Student: A tyrosine sits between two closely spaced cysteines at this site on the target, a thioredoxin-like fold domain-containing protein from Helicobacter. The binder is a nanobody.

The target sequence is: MPRTQSLLHIICAIALCGALGGCKDSEDSTLQANELDKKTYAGLEDVFLDTGVIETKGKYMLLVFGANGCTYCENLKSDIKAQPNLREKLGEHFSAYYINTSYSKLHTFRIGEGATLQEHSIPTRKLAEIYRIGPTPTLVFATKDGRTILTYPSYLPPKQFNALLDFIAQGSWQKANGDDRQIATMLQQHLQAL

The starting design is: QVQLQESGGGLVQAGGSLRLSCAASGTTSGIIIAGWYRQAPGKEREFVATILSFGNTNYADSVKGRFTISRDNAKNTVYLQMNSLKPEDTAVYYCAVITLLDPGKYYWGQGTQVTVSS

In silico complex, binder last:
């Protein structure tokens, strides 16, 4: 009864998307979403790592959440393309990922160190929900063990973006001892002094 | 918590001008994104204008060249200068902001009525 076994196999795969009747996943749609997601950062593969596996690699993590039709997302990518100092700084100090929220893709998330290393499979929509993404672009900065340092919910022009990268990479935020209000105040002062 | 208070709405003749203000109070972390939206009776709320922390602006096509968004960071206040007003601009205007401390949340004002008579 190959028809019955094939249907059960398909139903089991679809059921992994949850019990909600709105699951639209298919193998072709998933493969197409993976290819479209990769095209989002075409020409920036020296900066943005493949989002299939998201890990810190012993560096700060930067997650850039973008979307189709997002003009400021394109401006940010264009700024990085145009400025070797931004590309060098991103490559040296960050494991950077560009995540396009217009596509649903499965990401392998590897966080922790040594014996505490954990691996989670997270779809794009759930990843955006976890980080509470509102506008695009949104820049999420995290420690090498994956704890969020700061979320910047906007585009930044190149001068300010460079300064934000320095603020994270130089460890300036550590003086706040985990106080989010103090981190925000320190960042605002840092950016306004430019 | 952020609270927004719009002001400056009212009745104006077509071709006239109004200046809307949106005063933010609460956290001192500052406003990263500010915007104006509007809703006419029976219609969905629509985008009018946004301004980012470092001055970048964006406008709906229907208001380009007539409306100007601006901000005064010292006063935590956002403005919408509306010139060459048309009856089609009649709506409740809402201010919205996103702050650094609450980066995934839009804070909304209560709205101010703008009525443009012919």
């Amino acid at each position: 009864m190959p028809r019955t076994q094939s249907l059960l196999h398909i139903i089991c795969a679809i059921a992994l998307c949850g019990a909600l009747g709105g699951c639209k996943d298919s193998e072709d749609s998933t493969l197409q979403a993976n290819e479209l997601d990769k095209k989002t950062y075409a020409g920036l593969e020296d900066v943005f790592l493949d989002t299939g596996v998201i890990e810190t690699k012993g560096k700060y993590m930067l997650l850039v959440f973008g979307a189709n039709g997002c003009t400021y997302c394109e401006n940010l990518k264009s700024d990085i393309k145009a400025q070797p100092n931004l590309r060098e700084k991103l490559g040296e100090h960050f494991s950077a990922y560009y995540i396009n929220t217009s596509y649903s893709k499965l990401h392998t998330f590897r966080i922790g160190e040594g014996a505490t290393l954990q691996e989670h499979s997270i779809p794009t929509r759930k990843l955006a929900e976890i980080y509470r993404i509102g506008p695009t672009p949104t820049l999420v900065f995290a420690t090498k063990d994956g704890r969020t340092i700061l979320t910047y919910p906007s585009y930044l022009p190149p001068k300010q973006f460079n300064a934000l990268l320095d603020f994270i990479a130089q460890g300036s935020w550590q003086k706040a001892n985990g106080d989010d209000r103090q981190i925000a105040t320190m960042l605002q002062q840092h950016l306004q002094a430019l | 918590q952020v609270q927004l208070q719009e002001s400056g709405g009212g009745l104006v003749q077509a071709g006239g001008s109004l200046r809307l203000s949106c005063a933010a109070s609460g956290t001192t972390s500052g406003i990263i994104i500010a915007g104006w939206y509007r809703q006419a009776p029976g219609k969905e709320r629509e985008f009018v204008a946004t301004i980012l922390s470092f001055g970048n602006t964006n406008y709906a096509d229907s208001v380009k060249g007539r409306f100007t968004i601006s901000r005064d960071n010292a006063k935590n206040t956002v403005y919408l200068q509306m010139n060459s007003l048309k009856p089609e601009d009649t709506a409740v205007y809402y201010c919205a902001v996103i702050t650094l401390l609450d980066p995934g949340k839009y804070y909304w004002g209560q709205g101010t009525q703008v009525t443009v008579s012919s």

How does the nanobody meet that tyrosine?

Tutor: That is the target's Y72, numbering each chain sequentially rather than by an antibody scheme. The binder's CDR2 loop lies against it and around target Y155. CDR1 and CDR3 meet at target P135 and P153, and CDR3 also reaches the helix carrying target A184. All structures and binding effects here are computed, not measured, and may be mistaken.

Student: How does I98V compare with the starting design?

Tutor: It probably outperforms it. In CDR3, valine keeps isoleucine's contacts with target P135 and P153, while binder N56 and N58 gain backbone hydrogen bonds to target Y72, and N58 meets target T71. The smaller side chain may let CDR2 settle closer. This candidate becomes the working design.

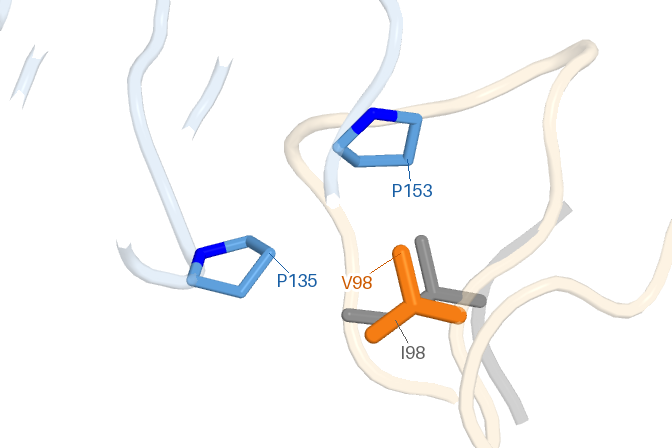
I98V beside target P135 and P153, with the old side chain gray, the new one orange and target residues blue. Here and below, any dashes link polar atoms that lie close in one sampled model; some don't hold up in repeat predictions, and the text doesn't count them.

Student: True or false: F54S would cost some binding.

Tutor: True, and the predicted loss is large. In CDR2, phenylalanine spans target L156, P157, Q160 and L191, whereas with serine the binder cannot be placed reliably. A small polar group presumably leaves this mostly hydrophobic patch uncovered.

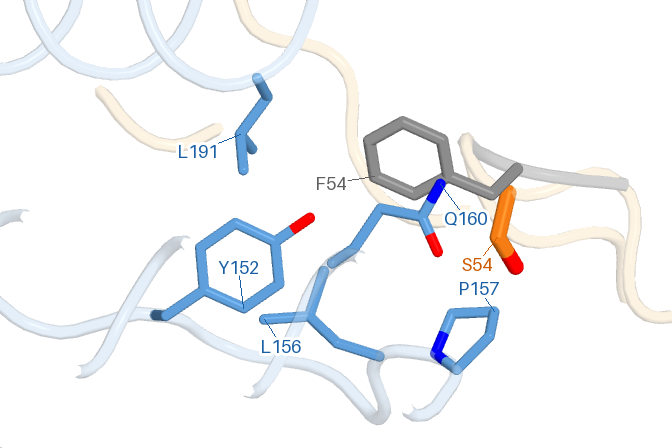
F54S laid onto the earlier design's pose, with target Y152, L156, P157, Q160 and L191.

Student: Would I32V+F54L compromise the binder's hold?

Tutor: Yes, it likely would. In CDR1, V32 keeps target Y152 and P153 and adds S154, and the backbone of binder S29 gains a hydrogen bond to target Q188. But L54 reaches only target P157 and Q160, giving up L156 and L191. That looks like the cost, though this pair alone cannot establish it.

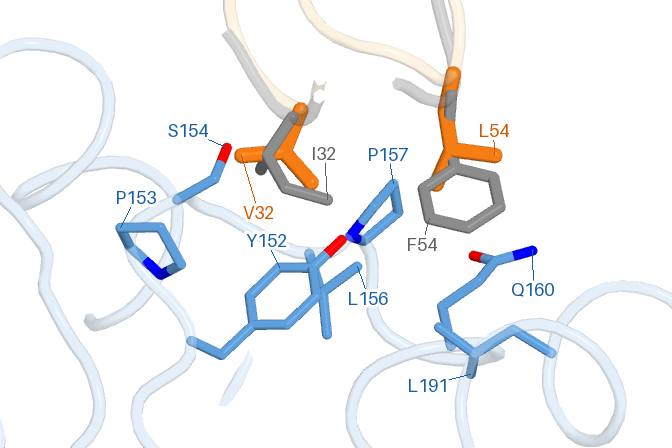
I32V+F54L among target Y152, P153, S154, L156, P157, Q160 and L191.

Student: Evaluate L52F against the working design.

Tutor: It probably underperforms by a wide margin. This CDR2 leucine touches target Y72 and Y155, while phenylalanine keeps only Y72. The binder shifts, with N56 losing its hydrogen bond to target Y72 and its contact with Y155, and N58 leaving target T71. The ring seems too bulky for the space.

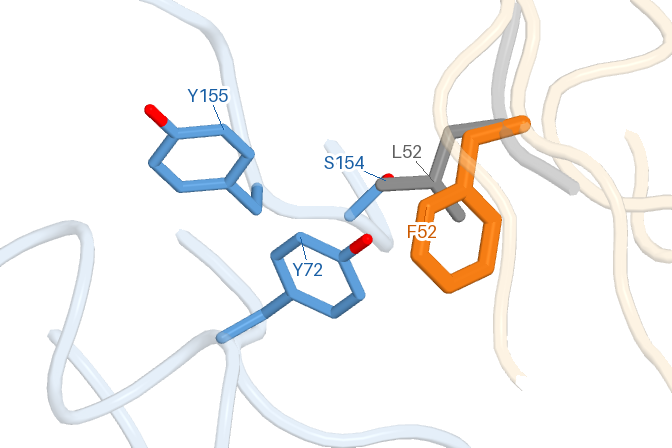
L52F beside target Y72, S154 and Y155.

Student: True or false: N58Y+P103G would weaken binding.

Tutor: True, predicted binding falls sharply. In CDR2, Y58 still touches target Y72 but lacks asparagine's backbone hydrogen bond to it and the contact with T71. In CDR3, proline rests against target T151 and P153, whereas glycine makes no lasting contact and may loosen the loop. Either substitution could be responsible.

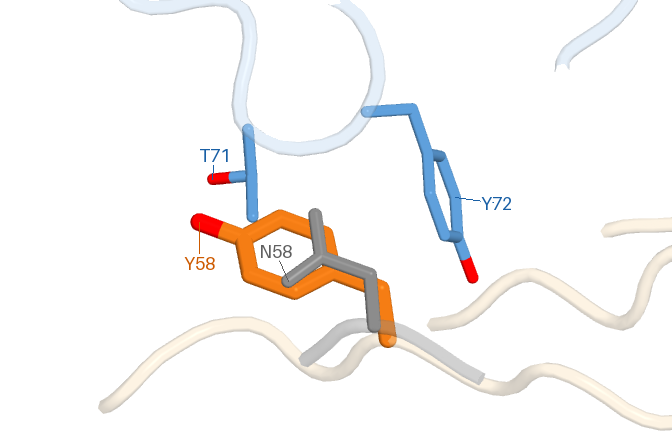
N58Y beside target T71 and Y72.

Student: Would V98A loosen the hold?

Tutor: Yes, probably severely. Valine covers target P135 and P153, but alanine only grazes P135, and binder T57 loses its backbone hydrogen bond to target Y72. This suggests a size optimum, with isoleucine a little large and alanine too short to bridge the prolines.

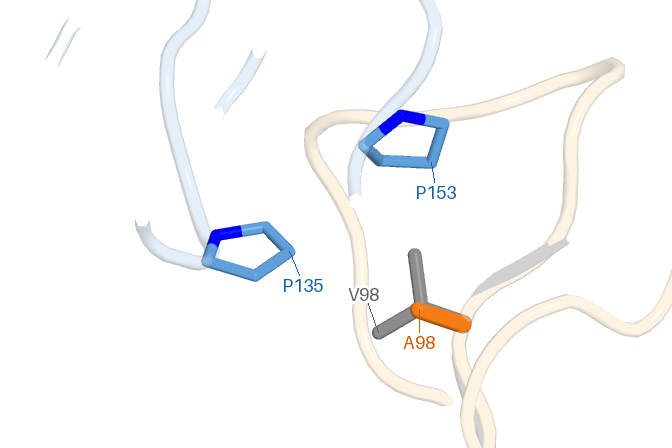
V98A beside target P135 and P153.

Student: How does N58Q compare with the working design?

Tutor: It probably matches it. Glutamine stays against target Y72 and trades the backbone hydrogen bond there for a hydrogen bond to target T71. The exchange appears even, and N58 stays.

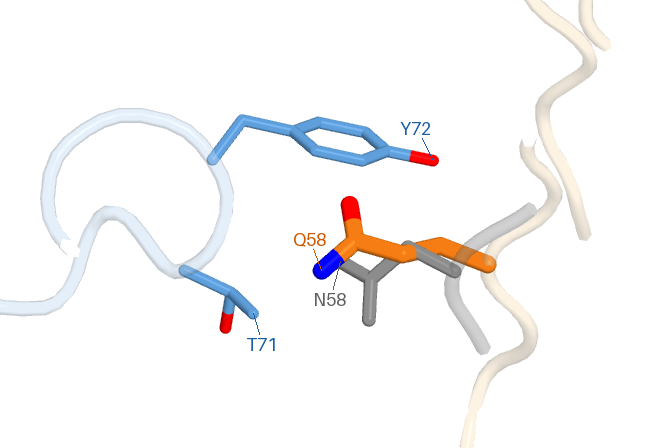
N58Q with target T71 and Y72.

Student: True or false: N56G+G104W would cost some binding.

Tutor: True, a great deal is predicted to go. Binder N56 touches target Y72 and Y155, with a backbone hydrogen bond to Y72, while G104 in CDR3 just brushes target R132 and G134. The candidate has no dependable bound arrangement, so contacts cannot tell us whether glycine's flexibility or tryptophan's bulk matters.

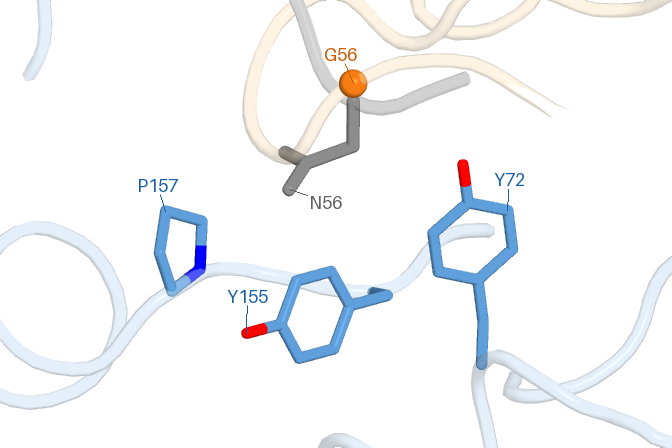
N56G with target Y72, Y155 and P157.

Student: Would I32V alone compromise the hold?

Tutor: Unlikely; the hold would probably tighten. Valine retains target Y152 and P153 and picks up S154, perhaps because a shorter side chain fits that stretch more closely. This points to F54L as the burden in the earlier pair. I32V joins I98V in the working design.

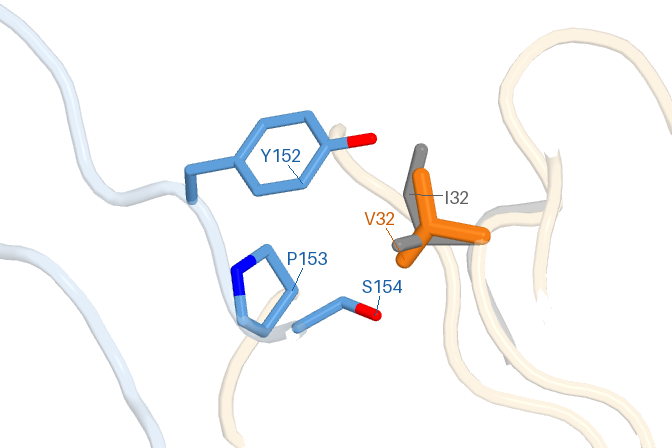
I32V beside target Y152, P153 and S154.

Student: Evaluate Y106D against that updated design.

Tutor: It probably underperforms. The CDR3 tyrosine lies on target G134 and P135, whereas aspartate finds no stable partner. Binder T50 and N56 also lose hydrogen bonds to target Y72, and N58 loses target T71. Glycine and proline offer a surface for a ring but no countercharge, which may explain the drop.

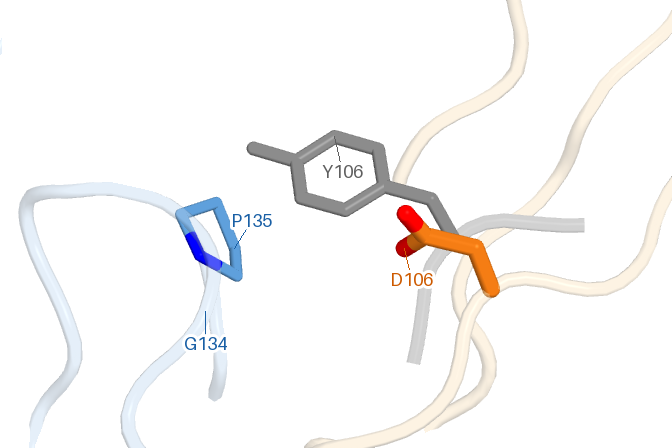
Y106D beside target G134 and P135.

Student: True or false: L100I would weaken binding.

Tutor: False; binding is predicted to be retained. Either side chain at this CDR3 position contacts target Y152 and A184, so the spot seems to accept both hydrophobic shapes. The working design keeps L100.

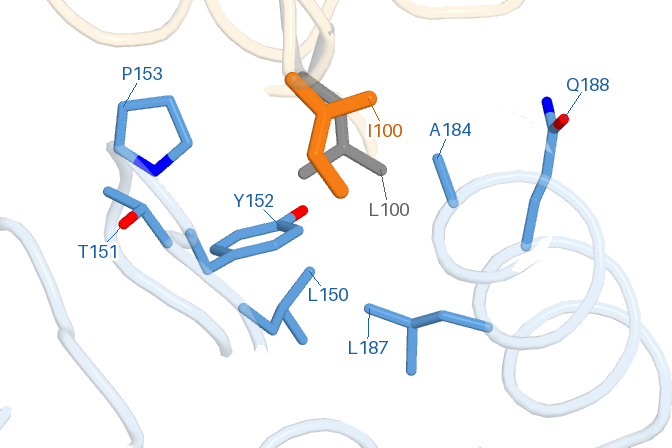
L100I among target Y152, P153, A184, L187 and Q188.

Student: Would N56L loosen the hold?

Tutor: Yes, that is likely. Leucine touches target Y72, Y155 and P157, but the backbone hydrogen bond from position 56 to Y72 disappears. So does binder T50's bond to that tyrosine, while F54 loses target P157 and N58 loses target T71. The added hydrophobic contact apparently unsettles its neighbours.

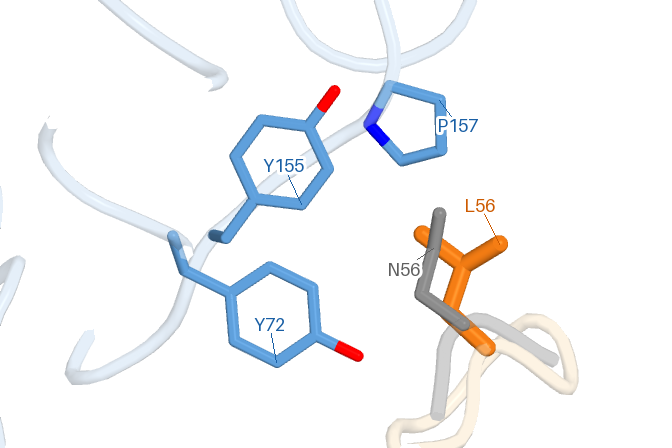
N56L beside target Y72, Y155 and P157.

Student: How does L52I measure up to the working design?

Tutor: They probably perform alike. Isoleucine keeps target Y72 and Y155 and adds P157, but binder I33 loses target P135 and S154, and N56 loses target Y155. The gain may offset the losses. L52 stays.

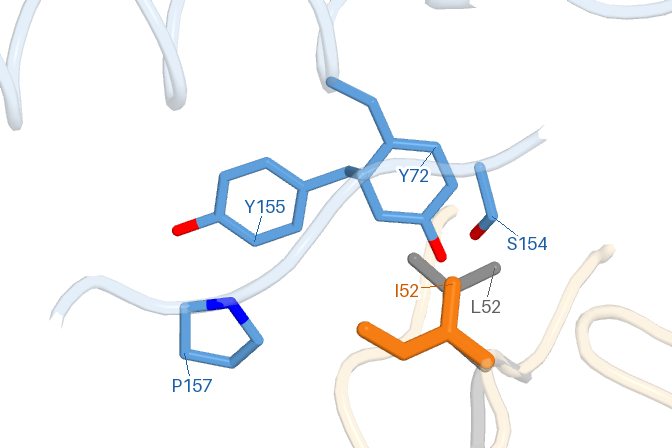
L52I with target Y72, S154, Y155 and P157.

Student: True or false: S53Q+N58L would cost some binding.

Tutor: False; it is predicted to gain binding. In CDR2, serine hardly reaches target Y152, while the longer glutamine hydrogen-bonds to it. L58 preserves the contacts with target T71 and Y72, including the backbone hydrogen bond, which needs no polar side chain. Binder T50 does lose its bond to Y72. Neither substitution can be credited separately, and both enter the working design.

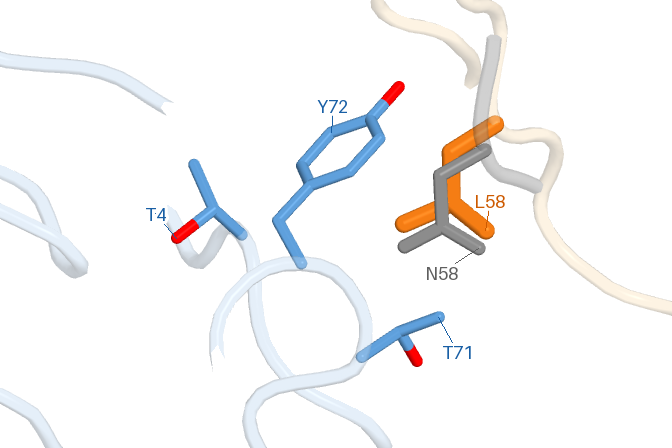
N58L with target T4, T71 and Y72.

Student: Would L100Y+P103G compromise the hold?

Tutor: Yes, likely by a lot. L100 contacts target Y152, A184 and Q188, and tyrosine touches Y152, P153 and A184 while hydrogen-bonding to the backbone of A184 and Q188. G103, however, abandons target T151 and P153 and merely skims Y131 and R132. Both candidates containing P103G fare much worse, which casts suspicion on it without isolating it.

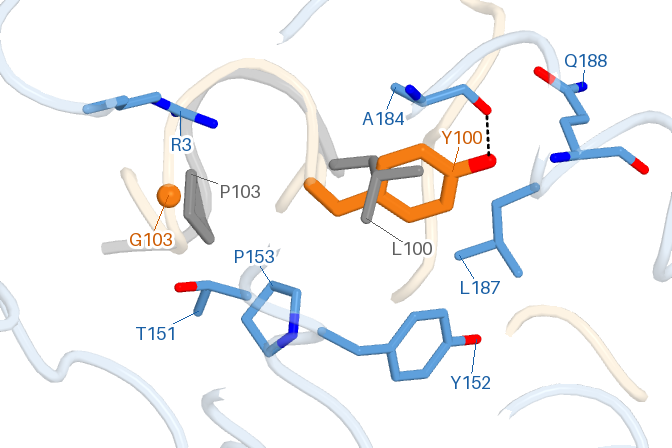
L100Y+P103G among target T151, Y152, P153, A184 and Q188.

Student: Evaluate F54L alone against the working design.

Tutor: It probably falls far short. Leucine again keeps target P157 and Q160 but misses L156 and L191, and binder N56 loses target Y155. Hydrophobicity alone seems insufficient without the reach of the phenylalanine ring. F54 stays.

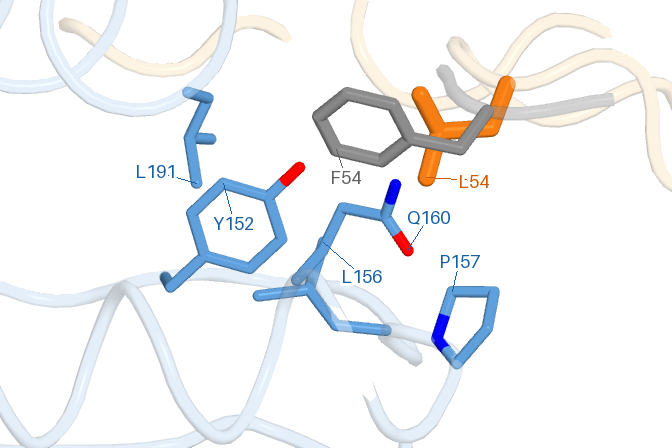
F54L with target Y152, L156, P157, Q160 and L191.

Student: Which design comes out best overall?

Tutor: The one carrying I32V+S53Q+N58L+I98V. It is predicted to be far better than the start, and its interface is modelled with confidence.

Its sequence is: QVQLQESGGGLVQAGGSLRLSCAASGTTSGIVIAGWYRQAPGKEREFVATILQFGNTLYADSVKGRFTISRDNAKNTVYLQMNSLKPEDTAVYYCAVVTLLDPGKYYWGQGTQVTVSS

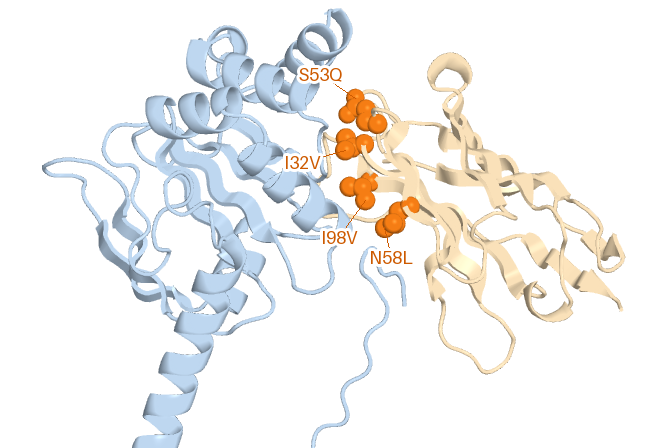
The whole final complex, with the target pale blue, the binder pale orange and the side chains of I32V+S53Q+N58L+I98V as orange spheres.

Student: So what does this target want from a binder?

Tutor: The predictions favor closely fitted, mostly hydrophobic side chains. In CDR2, that means phenylalanine at 54 to reach target L156 and L191, and leucine or isoleucine at 52 against target Y72 and Y155. Binder N56 and L58 supply backbone hydrogen bonds to target Y72, and Q53 bonds to target Y152, though Q53 and L58 are supported only as a pair.

Around target P135 and P153, they favor valine at binder positions 32 and 98, tyrosine at 106 and, less certainly, proline at 103. Binder position 100 accepts leucine or isoleucine.

They argue against shrinking F54, putting phenylalanine at 52, cutting 98 down to alanine, or placing leucine at 56 or aspartate at 106. A new local contact is best judged alongside what happens elsewhere, especially to the hydrogen bonds with target Y72.